# Editing a nanobody against ribosomal protein bS16

The target was the small ribosomal subunit protein bS16, from the Terrabacteria group.

Target sequence: MAVRIRLKRFGAKKQPSYRFVVADSREARNGKYIEALGYYNPMTEPATIVVDAEKTREWIKNGALPTESVRMLLVRAGIWDQVKGGRREGSPAKAAEMAAPNATATEAGRPPEA

Starting nanobody, numbered sequentially along the chain: QVQLVESGGGLVQAGGSLRLSCAASGRTSSLVTMGWFRQAPGKEREFVAAIQSYSGNTYYADSVKGRFTISRDNAKNTVYLQMNSLKPEDTAVYYCAAAKRVYLPPGKEEDYSYWGQGTQVTVSS

In silico complex, binder last:
């Protein structure tokens, strides 16, 4: 298992927020990740979910494996069926190839803004 | 690039109904949410309704719940807003909008990347 899509926690002790991140399961020991796909804030009412469906589908198509927590949030966001449809061509080797560049992108949970 | 074109606006008496259409063209497969906003003269633009492309989940502003229905025709890349029991306060320019990312809750106009030019709805008393 080489590349995963998982939640990385950010935010204060009593104010958690999370980013959807792509990370190498073997090389992500110190919390580094390759790319952020969005963020999840459970503290807002209703909870805030932001996720890039096209990028998420591309990573899954190329073999990245979402954790159960990520999958459940993608279902809640209404895009799981769209993004899981890319799995047909996915392989761990292809996702690892996509992951070979720089593993640090700490700004990658923020929405693109003008 | 995506282009959105609204149609179906017009003049209608209070209590009446109207159906707005929004046709999307271009790279529409990248769109994950489409919705409607409206702006009355002298007021800020406000959220009306949204629908997610894959789940079909719908969202409504409180002021229109029970009266308006958003729907989507996947084959035509067209989103509809069925407006029933119209009131004079529904008078506004209605804008179609679309987003490439999921944003929940979907009511913030800054989260939408594509916008139509708007269609006027006037509800007379």
């Amino acid at each position: 298992m080489a590349v995963r899509i998982r939640l990385k926690r950010f935010g204060a002790k009593k104010q958690p927020s999370y980013r959807f991140v792509v990370a190498d399961s073997r090389e992500a020991r110190n919390g580094k990740y390759i790319e952020a796909l969005g963020y999840y804030n459970p503290m807002t009412e209703p909870a805030t979910i932001v996720v890039d469906a096209e990028k998420t589908r591309e990573w899954i198509k190329n073999g990245a494996l979402p954790t159960e927590s990520v999958r459940m949030l993608l279902v809640r966001a209404g895009i799981w069926d769209q993004v899981k449809g890319g799995r047909r061509e996915g392989s761990p080797a292809k996702a690892a190839e996509m992951a070979a560049p720089n593993a640090t992108a700490t700004e990658a949970g923020r929405p693109p803004e003008a | 690039q995506v282009q959105l074109v609204e149609s179906g606006g017009g003049l209608v008496q209070a209590g009446g109904s109207l159906r707005l259409s929004c046709a999307a063209s271009g790279r529409t497969s990248s769109l994950v949410t489409m919705g409607w906003f409206r702006q009355a003269p002298g007021k800020e633009r406000e959220f009306v309704a949204a629908i997610q492309s894959y789940s079909g989940n719908t969202y409504y502003a409180d002021s229109v719940k029970g009266r308006f229905t958003i729907s989507r025709d996947n084959a035509k890349n067209t989103v509809y807003l069925q407006m029933n029991s119209l009131k004079p306060e529904d008078t506004a320019v209605y804008y179609c909008a679309a987003a490439k990312r999921v944003y929940l809750p979907p009511g913030k106009e800054e989260d939408y990347s594509y916008w139509g030019q708007g269609t006027q709805v006037t509800v007379s008393s």

Every structure and binding outcome here was predicted by computation, and none was measured.

1. We begin with Ser55Asp/Tyr103Ala, which left predicted binding about unchanged. In the nanobody's CDR2, Asp55 lay against target Gly78 as the serine had. In CDR3, Tyr103 had rested on target Val50, whereas alanine only grazed Ile49 and Val50. Binder Tyr54 picked up target Ala53 and Ile79, while binder Gln52 lost its hydrogen bond to the backbone of target Ala77. These changes may have offset one another, and the starting design remained the current lead.

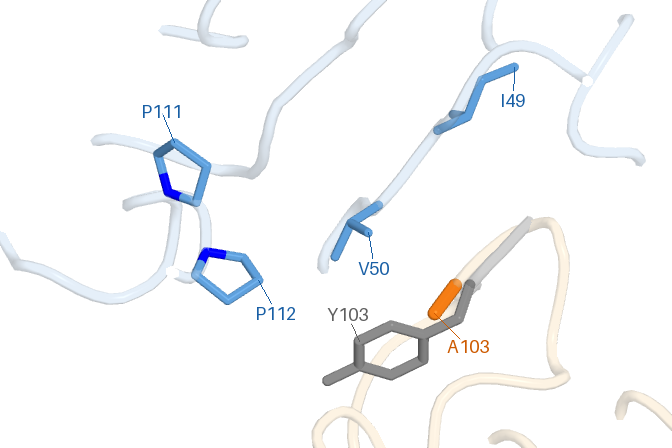
Tyr103Ala near target Ile49, Val50, Pro111 and Pro112, with the old side chain gray, the new one orange and the target's residues blue. In every panel, a dashed line is a polar contact in that particular model; a bond that most other predictions lack is treated as absent in the text.

2. With Val102Tyr, the modelled interface deteriorated. This CDR3 valine had made a backbone-to-backbone hydrogen bond with Val51, on a target strand, and nestled against target Val51, Ala77 and Ile79. With tyrosine, the nanobody could not be placed reliably. A residue held by its backbone has little freedom to move aside, so the large ring probably did not fit.

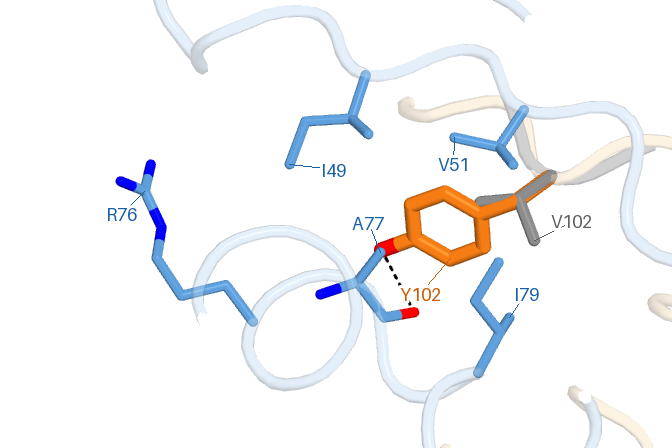
Val102Tyr beside target Ile49, Val51, Arg76, Ala77 and Ile79.

3. Leu104Thr, two residues along CDR3, gave a predicted loss. The leucine had bonded through its backbone to that of target Ile49, with its side chain against Ile49 and Ala77. The variant had no dependable binding geometry. Threonine is shorter and more polar, and presumably covered this hydrophobic patch less well.

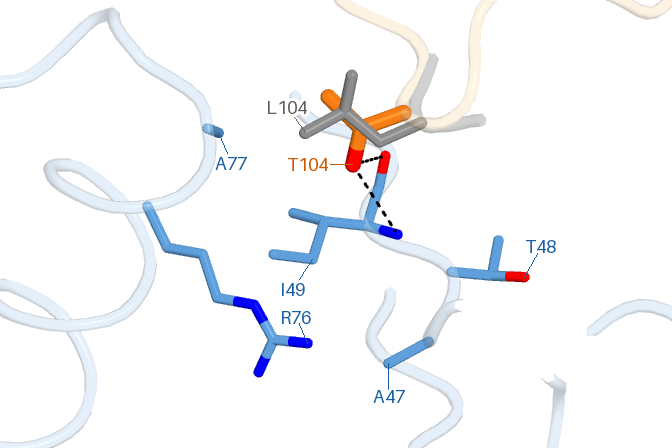
Leu104Thr beside target Ala47, Thr48, Ile49, Arg76 and Ala77.

4. The Val102Met design ranked worse than the current lead. Its placement was uncertain, so we cannot say what became of the valine's contacts with target Val51, Ala77 and Ile79. Methionine is nonpolar and flexible, but longer and unbranched. Hydrophobicity alone was apparently not enough at this site.

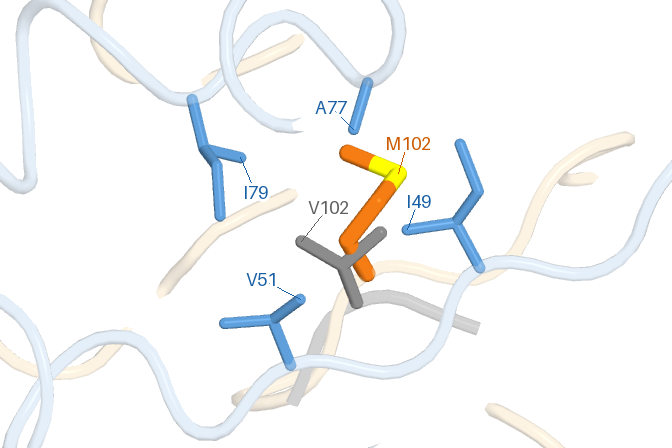
Val102Met beside target Ile49, Val51, Ala77 and Ile79.

5. For Tyr54Gly/Val102Ile, predicted binding was reduced, and no trustworthy arrangement of the complex emerged. Binder Tyr54 had leaned on Gln82 in a target helix; glycine removed that side chain and may have loosened CDR2. Isoleucine added just one carbon to the valine facing target Val51, which could still matter in a tight space. Either edit, or both, might have been responsible.

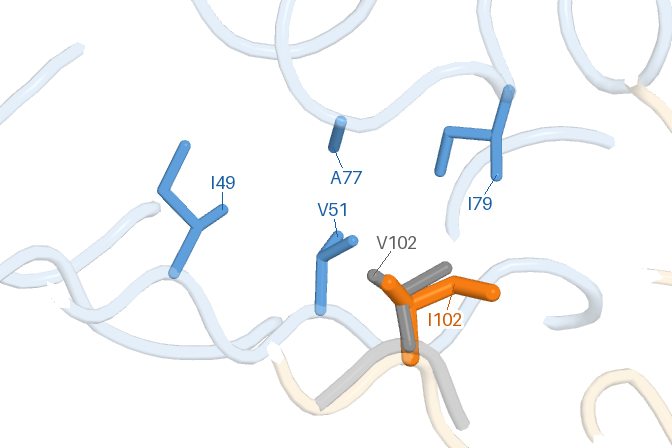
Val102Ile beside target Ile49, Val51, Ala77 and Ile79.

6. Val32Gln, in CDR1, produced a large predicted gain. The valine had only brushed target Ala53. Glutamine settled against that residue, hydrogen-bonded to its backbone, and made another hydrogen bond to target Asp52. Here the target passes from a loop into a helix, and a longer side chain ending in an amide plausibly reached polar groups that valine could not use. This design became the current lead.

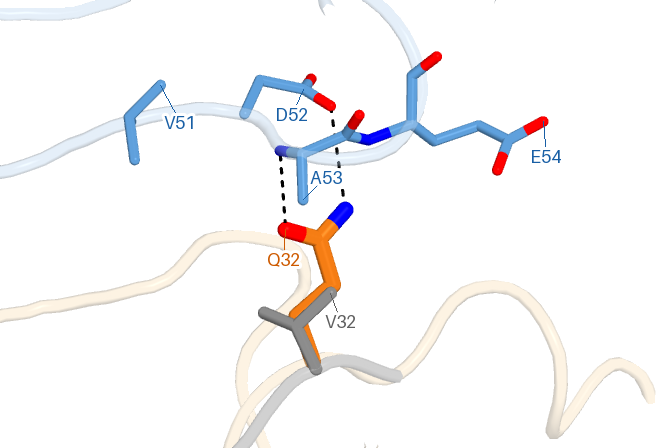
Val32Gln near target Val51, Asp52, Ala53 and Glu54, with the old binder laid onto the new pose.

7. On that new background, Val102Asn made the modelled interaction much weaker. In the current lead, the valine bonded to the backbone of target Val51 and sat against Val51 and Ile79. With asparagine, the prediction no longer settled on a credible complex. Asparagine is close to valine in size but polar, so this site seemed to need both compactness and a nonpolar surface.

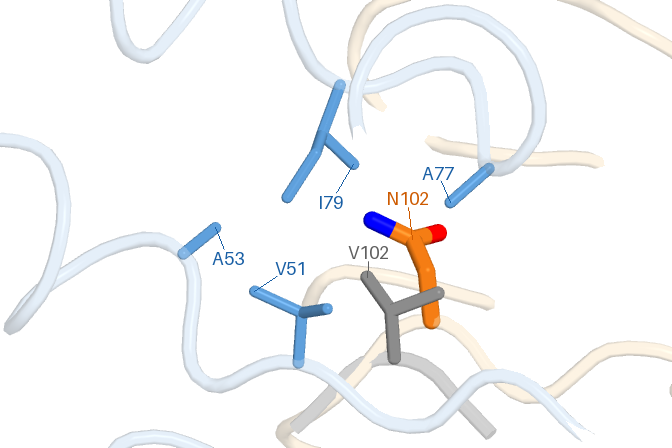
Val102Asn near target Val51, Ala53, Ala77 and Ile79.

8. Ser55Arg brought a large predicted loss. The CDR2 serine had fitted against Gly78 in a target loop, but arginine hardly reached that residue. Glycine lets a partner come close to the backbone, which may favor a short side chain. That would also fit the earlier design in which Asp55 kept the contact, albeit alongside another edit.

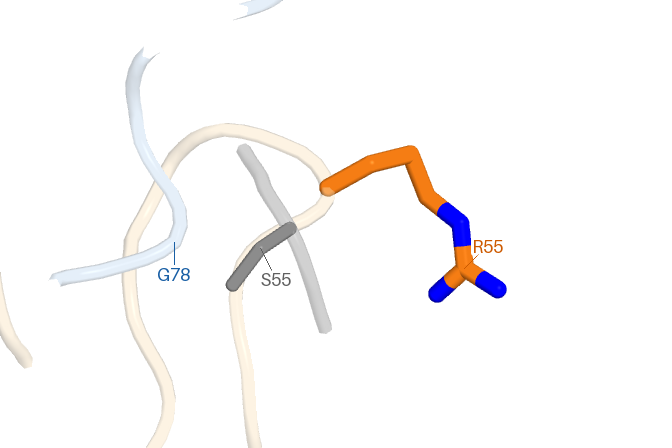
Ser55Arg next to target Gly78.

9. After Thr58Gln, the ranking was essentially the same. Neither threonine nor glutamine at this CDR2 position made a lasting contact with the target, so exchanging one polar side chain for another probably had little to act on. The current lead kept its threonine.

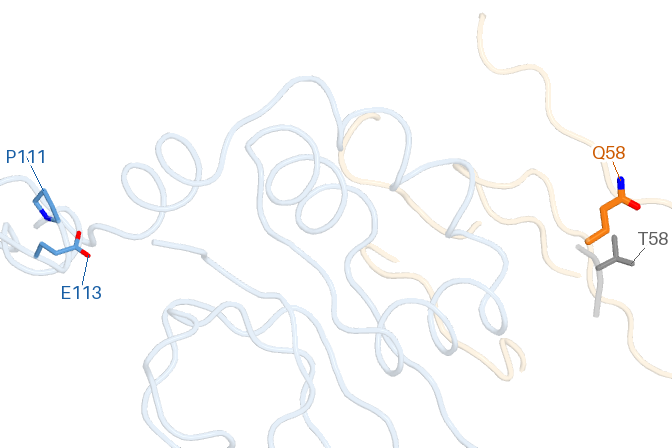
Thr58Gln shown with target Pro111 and Glu113.

10. With Gln32Arg/Arg101Gly, the modelled interface deteriorated sharply, and the binding geometry became unreliable. Binder Gln32 had hydrogen-bonded to target Asp52 and Ala53, while Arg101, in CDR3, had lain across target Val50 and Asp52. An arginine at 32 might seem a natural partner for aspartate, but it is longer than glutamine and its side chain cannot accept hydrogen bonds. Glycine at 101 removed a contact surface and added flexibility. We cannot divide the loss between them.

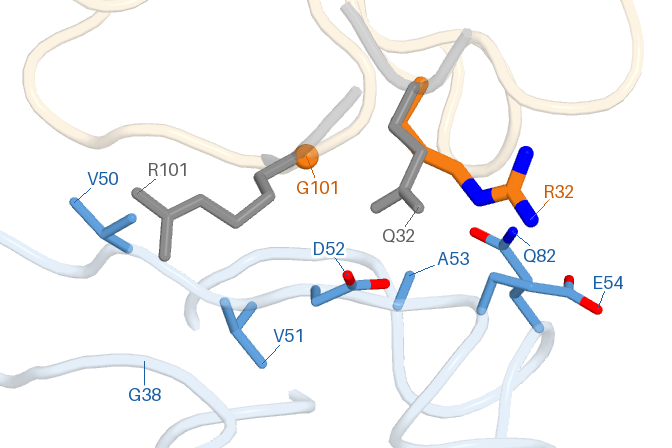
Gln32Arg/Arg101Gly near target Val50, Val51, Asp52 and Ala53, with the variant laid onto the earlier design's pose.

11. Gln32Phe/Tyr59Phe ranked far worse, and the nanobody's position was left in doubt. Phenylalanine's ring cannot make the hydrogen bonds that Gln32 had formed with target Asp52 and Ala53. Binder Tyr59, in CDR2, had no regular target contact and lost only a hydroxyl. Position 32 was therefore the likelier cause, although this design did not isolate it.

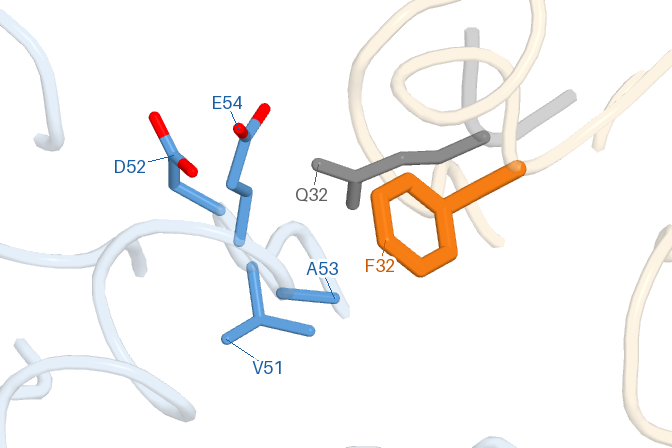
Gln32Phe near target Val51, Asp52, Ala53 and Glu54.

12. Tyr54Ala/Arg101Met yielded no clear predicted gain or loss. Binder Ala54 still met target Gln82 despite lacking the ring. Met101 kept the arginine's contacts with target Val50 and Asp52 and added Val51. At least in combination, then, the aromatic ring at 54 and the positive charge at 101 appeared dispensable. Neither edit was carried forward.

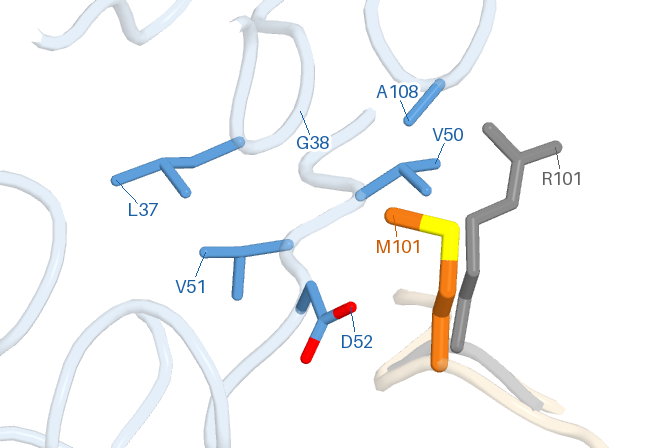
Arg101Met near target Val50, Val51 and Asp52, with the old binder laid onto the new pose.

13. Under Asn57Tyr, the modelled interaction got weaker. The CDR2 asparagine had made only glancing contact with target Gly78, whereas tyrosine rested against both Gly78 and Pro111, near the target's C terminus. The contacts do not explain the loss, but they remind us that touching more of the target need not help.

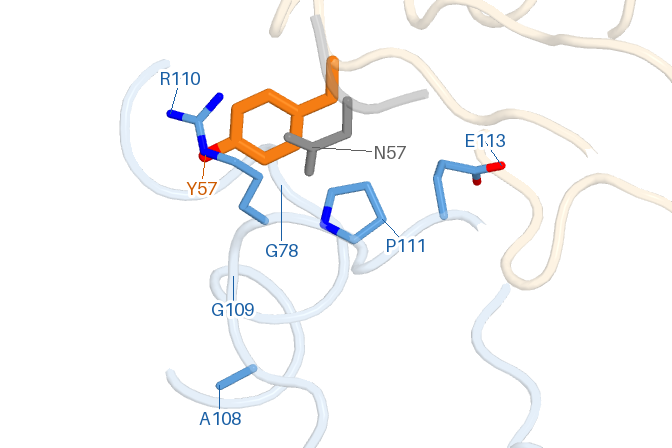
Asn57Tyr near target Gly78, Arg110 and Pro111.

14. With Gln52Leu/Asn57Arg, both in CDR2, the modelled interface improved. Binder Leu52 gave up the glutamine's hydrogen bond to the backbone of target Ala77 and only skimmed that residue. Arg57, however, lay against target Gly78 and hydrogen-bonded to the backbone of target Arg76, and binder Ser55 gained a bond to the Gly78 backbone. Carbonyls at the end of a helix often lack partners, and arginine is a long, flexible donor that could serve them. That is a plausible account, but neither edit was tested alone. Both entered the current lead.

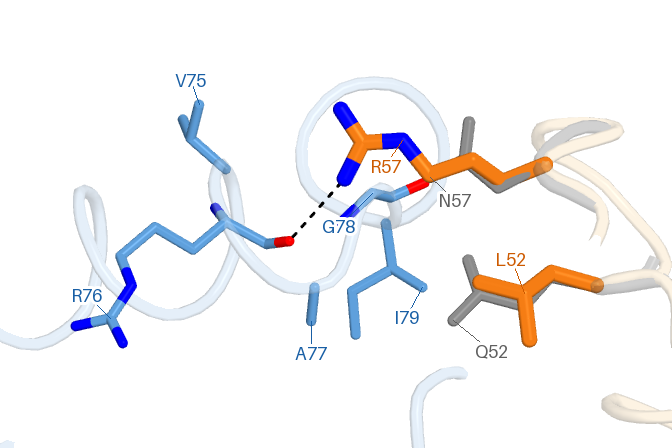
Gln52Leu/Asn57Arg near target Val75, Arg76, Ala77 and Gly78, with the old binder laid onto the new pose.

15. Gln32Val/Arg101Ile reduced predicted binding. The nanobody shifted on the target, and the restored Val32 made only faint contact with target Ala53 and Gln82, without glutamine's hydrogen bonds to Asp52 and Ala53. Binder Arg101 had touched target Val51 and Asp52; isoleucine touched Asp52 and Ala108. Undoing an earlier gain at 32 was the obvious suspect, though this pair alone could not settle the matter.

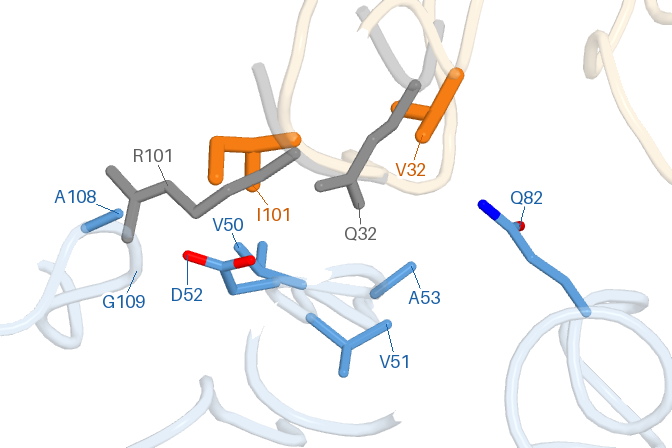
Gln32Val/Arg101Ile near target Val51, Asp52, Ala53, Gln82 and Ala108.

16. Tyr59Phe on its own left the modelled interaction about as strong as before. Neither ring engaged the target consistently, and the current lead retained tyrosine. This supported our suspicion that Phe32 had caused the loss in design 11, although the background had changed since then.

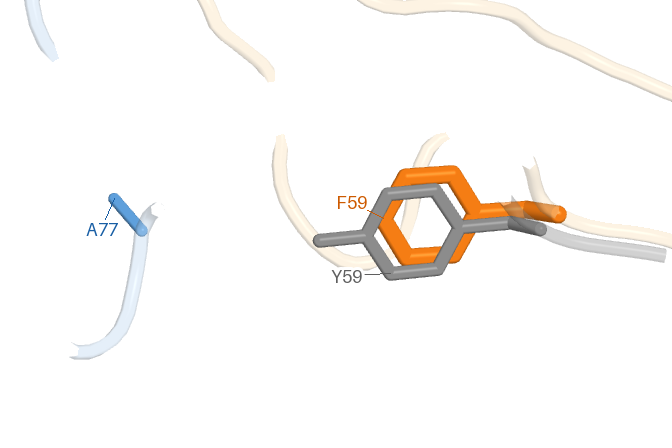
Tyr59Phe shown with target Ala77.

17. Arg101Ile on its own gave a predicted gain and became the current lead. Isoleucine kept the arginine's contact with target Asp52 but not with Val51. The nanobody shifted, and binder Gln32 lost its hydrogen bonds and its contact with target Ala53. These contacts do not account for the gain; perhaps a branched, less flexible residue steadied CDR3. Design 15 differed from this one only in having valine at 32, so glutamine was still preferred there, for reasons that must go beyond those hydrogen bonds.

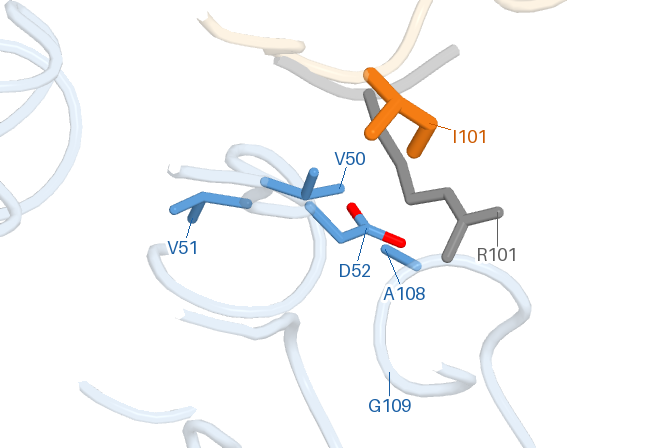
Arg101Ile near target Val50, Val51, Asp52 and Ala108.

18. Lys108Arg left predicted binding effectively unchanged. This CDR3 edit preserved the positive charge at a position where neither side chain held a persistent target contact, and it was not kept.

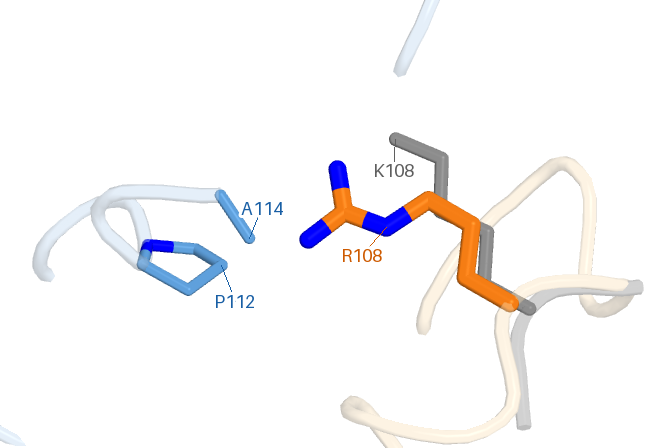
Lys108Arg shown with target Pro112 and Ala114.

The best design overall was thus design 17, which carried Val32Gln/Gln52Leu/Asn57Arg/Arg101Ile. It ranked far better than the start and had a confidently predicted interface, in which binder Arg57 hydrogen-bonded to the backbones of both target Val75 and Arg76.

Final sequence: QVQLVESGGGLVQAGGSLRLSCAASGRTSSLQTMGWFRQAPGKEREFVAAILSYSGRTYYADSVKGRFTISRDNAKNTVYLQMNSLKPEDTAVYYCAAAKIVYLPPGKEEDYSYWGQGTQVTVSS

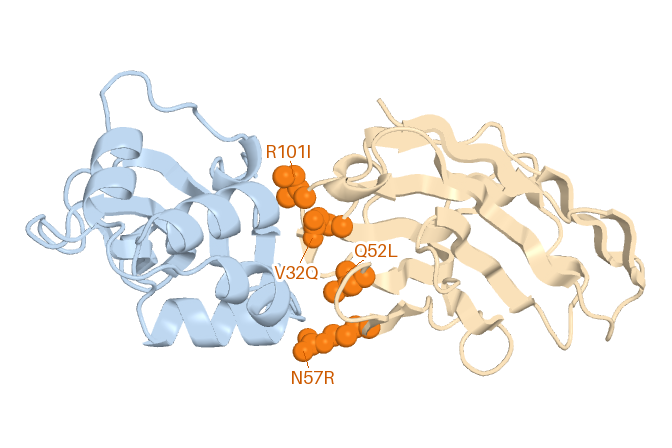
The whole final complex, with the target pale blue, the binder pale orange and the side chains that differ from the start as orange spheres.

So what does this target want from a binder? Above all, the predictions favor a CDR3 running along the target strand, with backbone hydrogen bonds from binder Val102 to target Val51 and from binder Leu104 to target Ile49. Position 102 favored compact, nonpolar valine against target Ile79, and 104 favored leucine against Ile49 and Ala77. Binder Tyr103 and Pro105 covered target Val50 and Pro46, though alanine at 103 was tolerated in a pair and the proline was never varied. At 101, isoleucine was preferred to arginine, even beside target Asp52.

Around that core, the predictions favor glutamine at binder position 32, a short side chain at 55 against target Gly78, and Arg57, introduced together with Leu52, donating hydrogen bonds to the helix backbone at target Val75 and Arg76. Binder position 54 met target Gln82 with either tyrosine or alanine. They argue against larger or polar residues at 102, threonine at 104, arginine at 55, tyrosine at 57 and a return to valine at 32. Arginine or phenylalanine at 32 and glycine at 54 or 101 are also suspect, but appeared only in paired edits. The edits at binder positions 58, 59 and 108, which had no sustained hold on the target, made little predicted difference.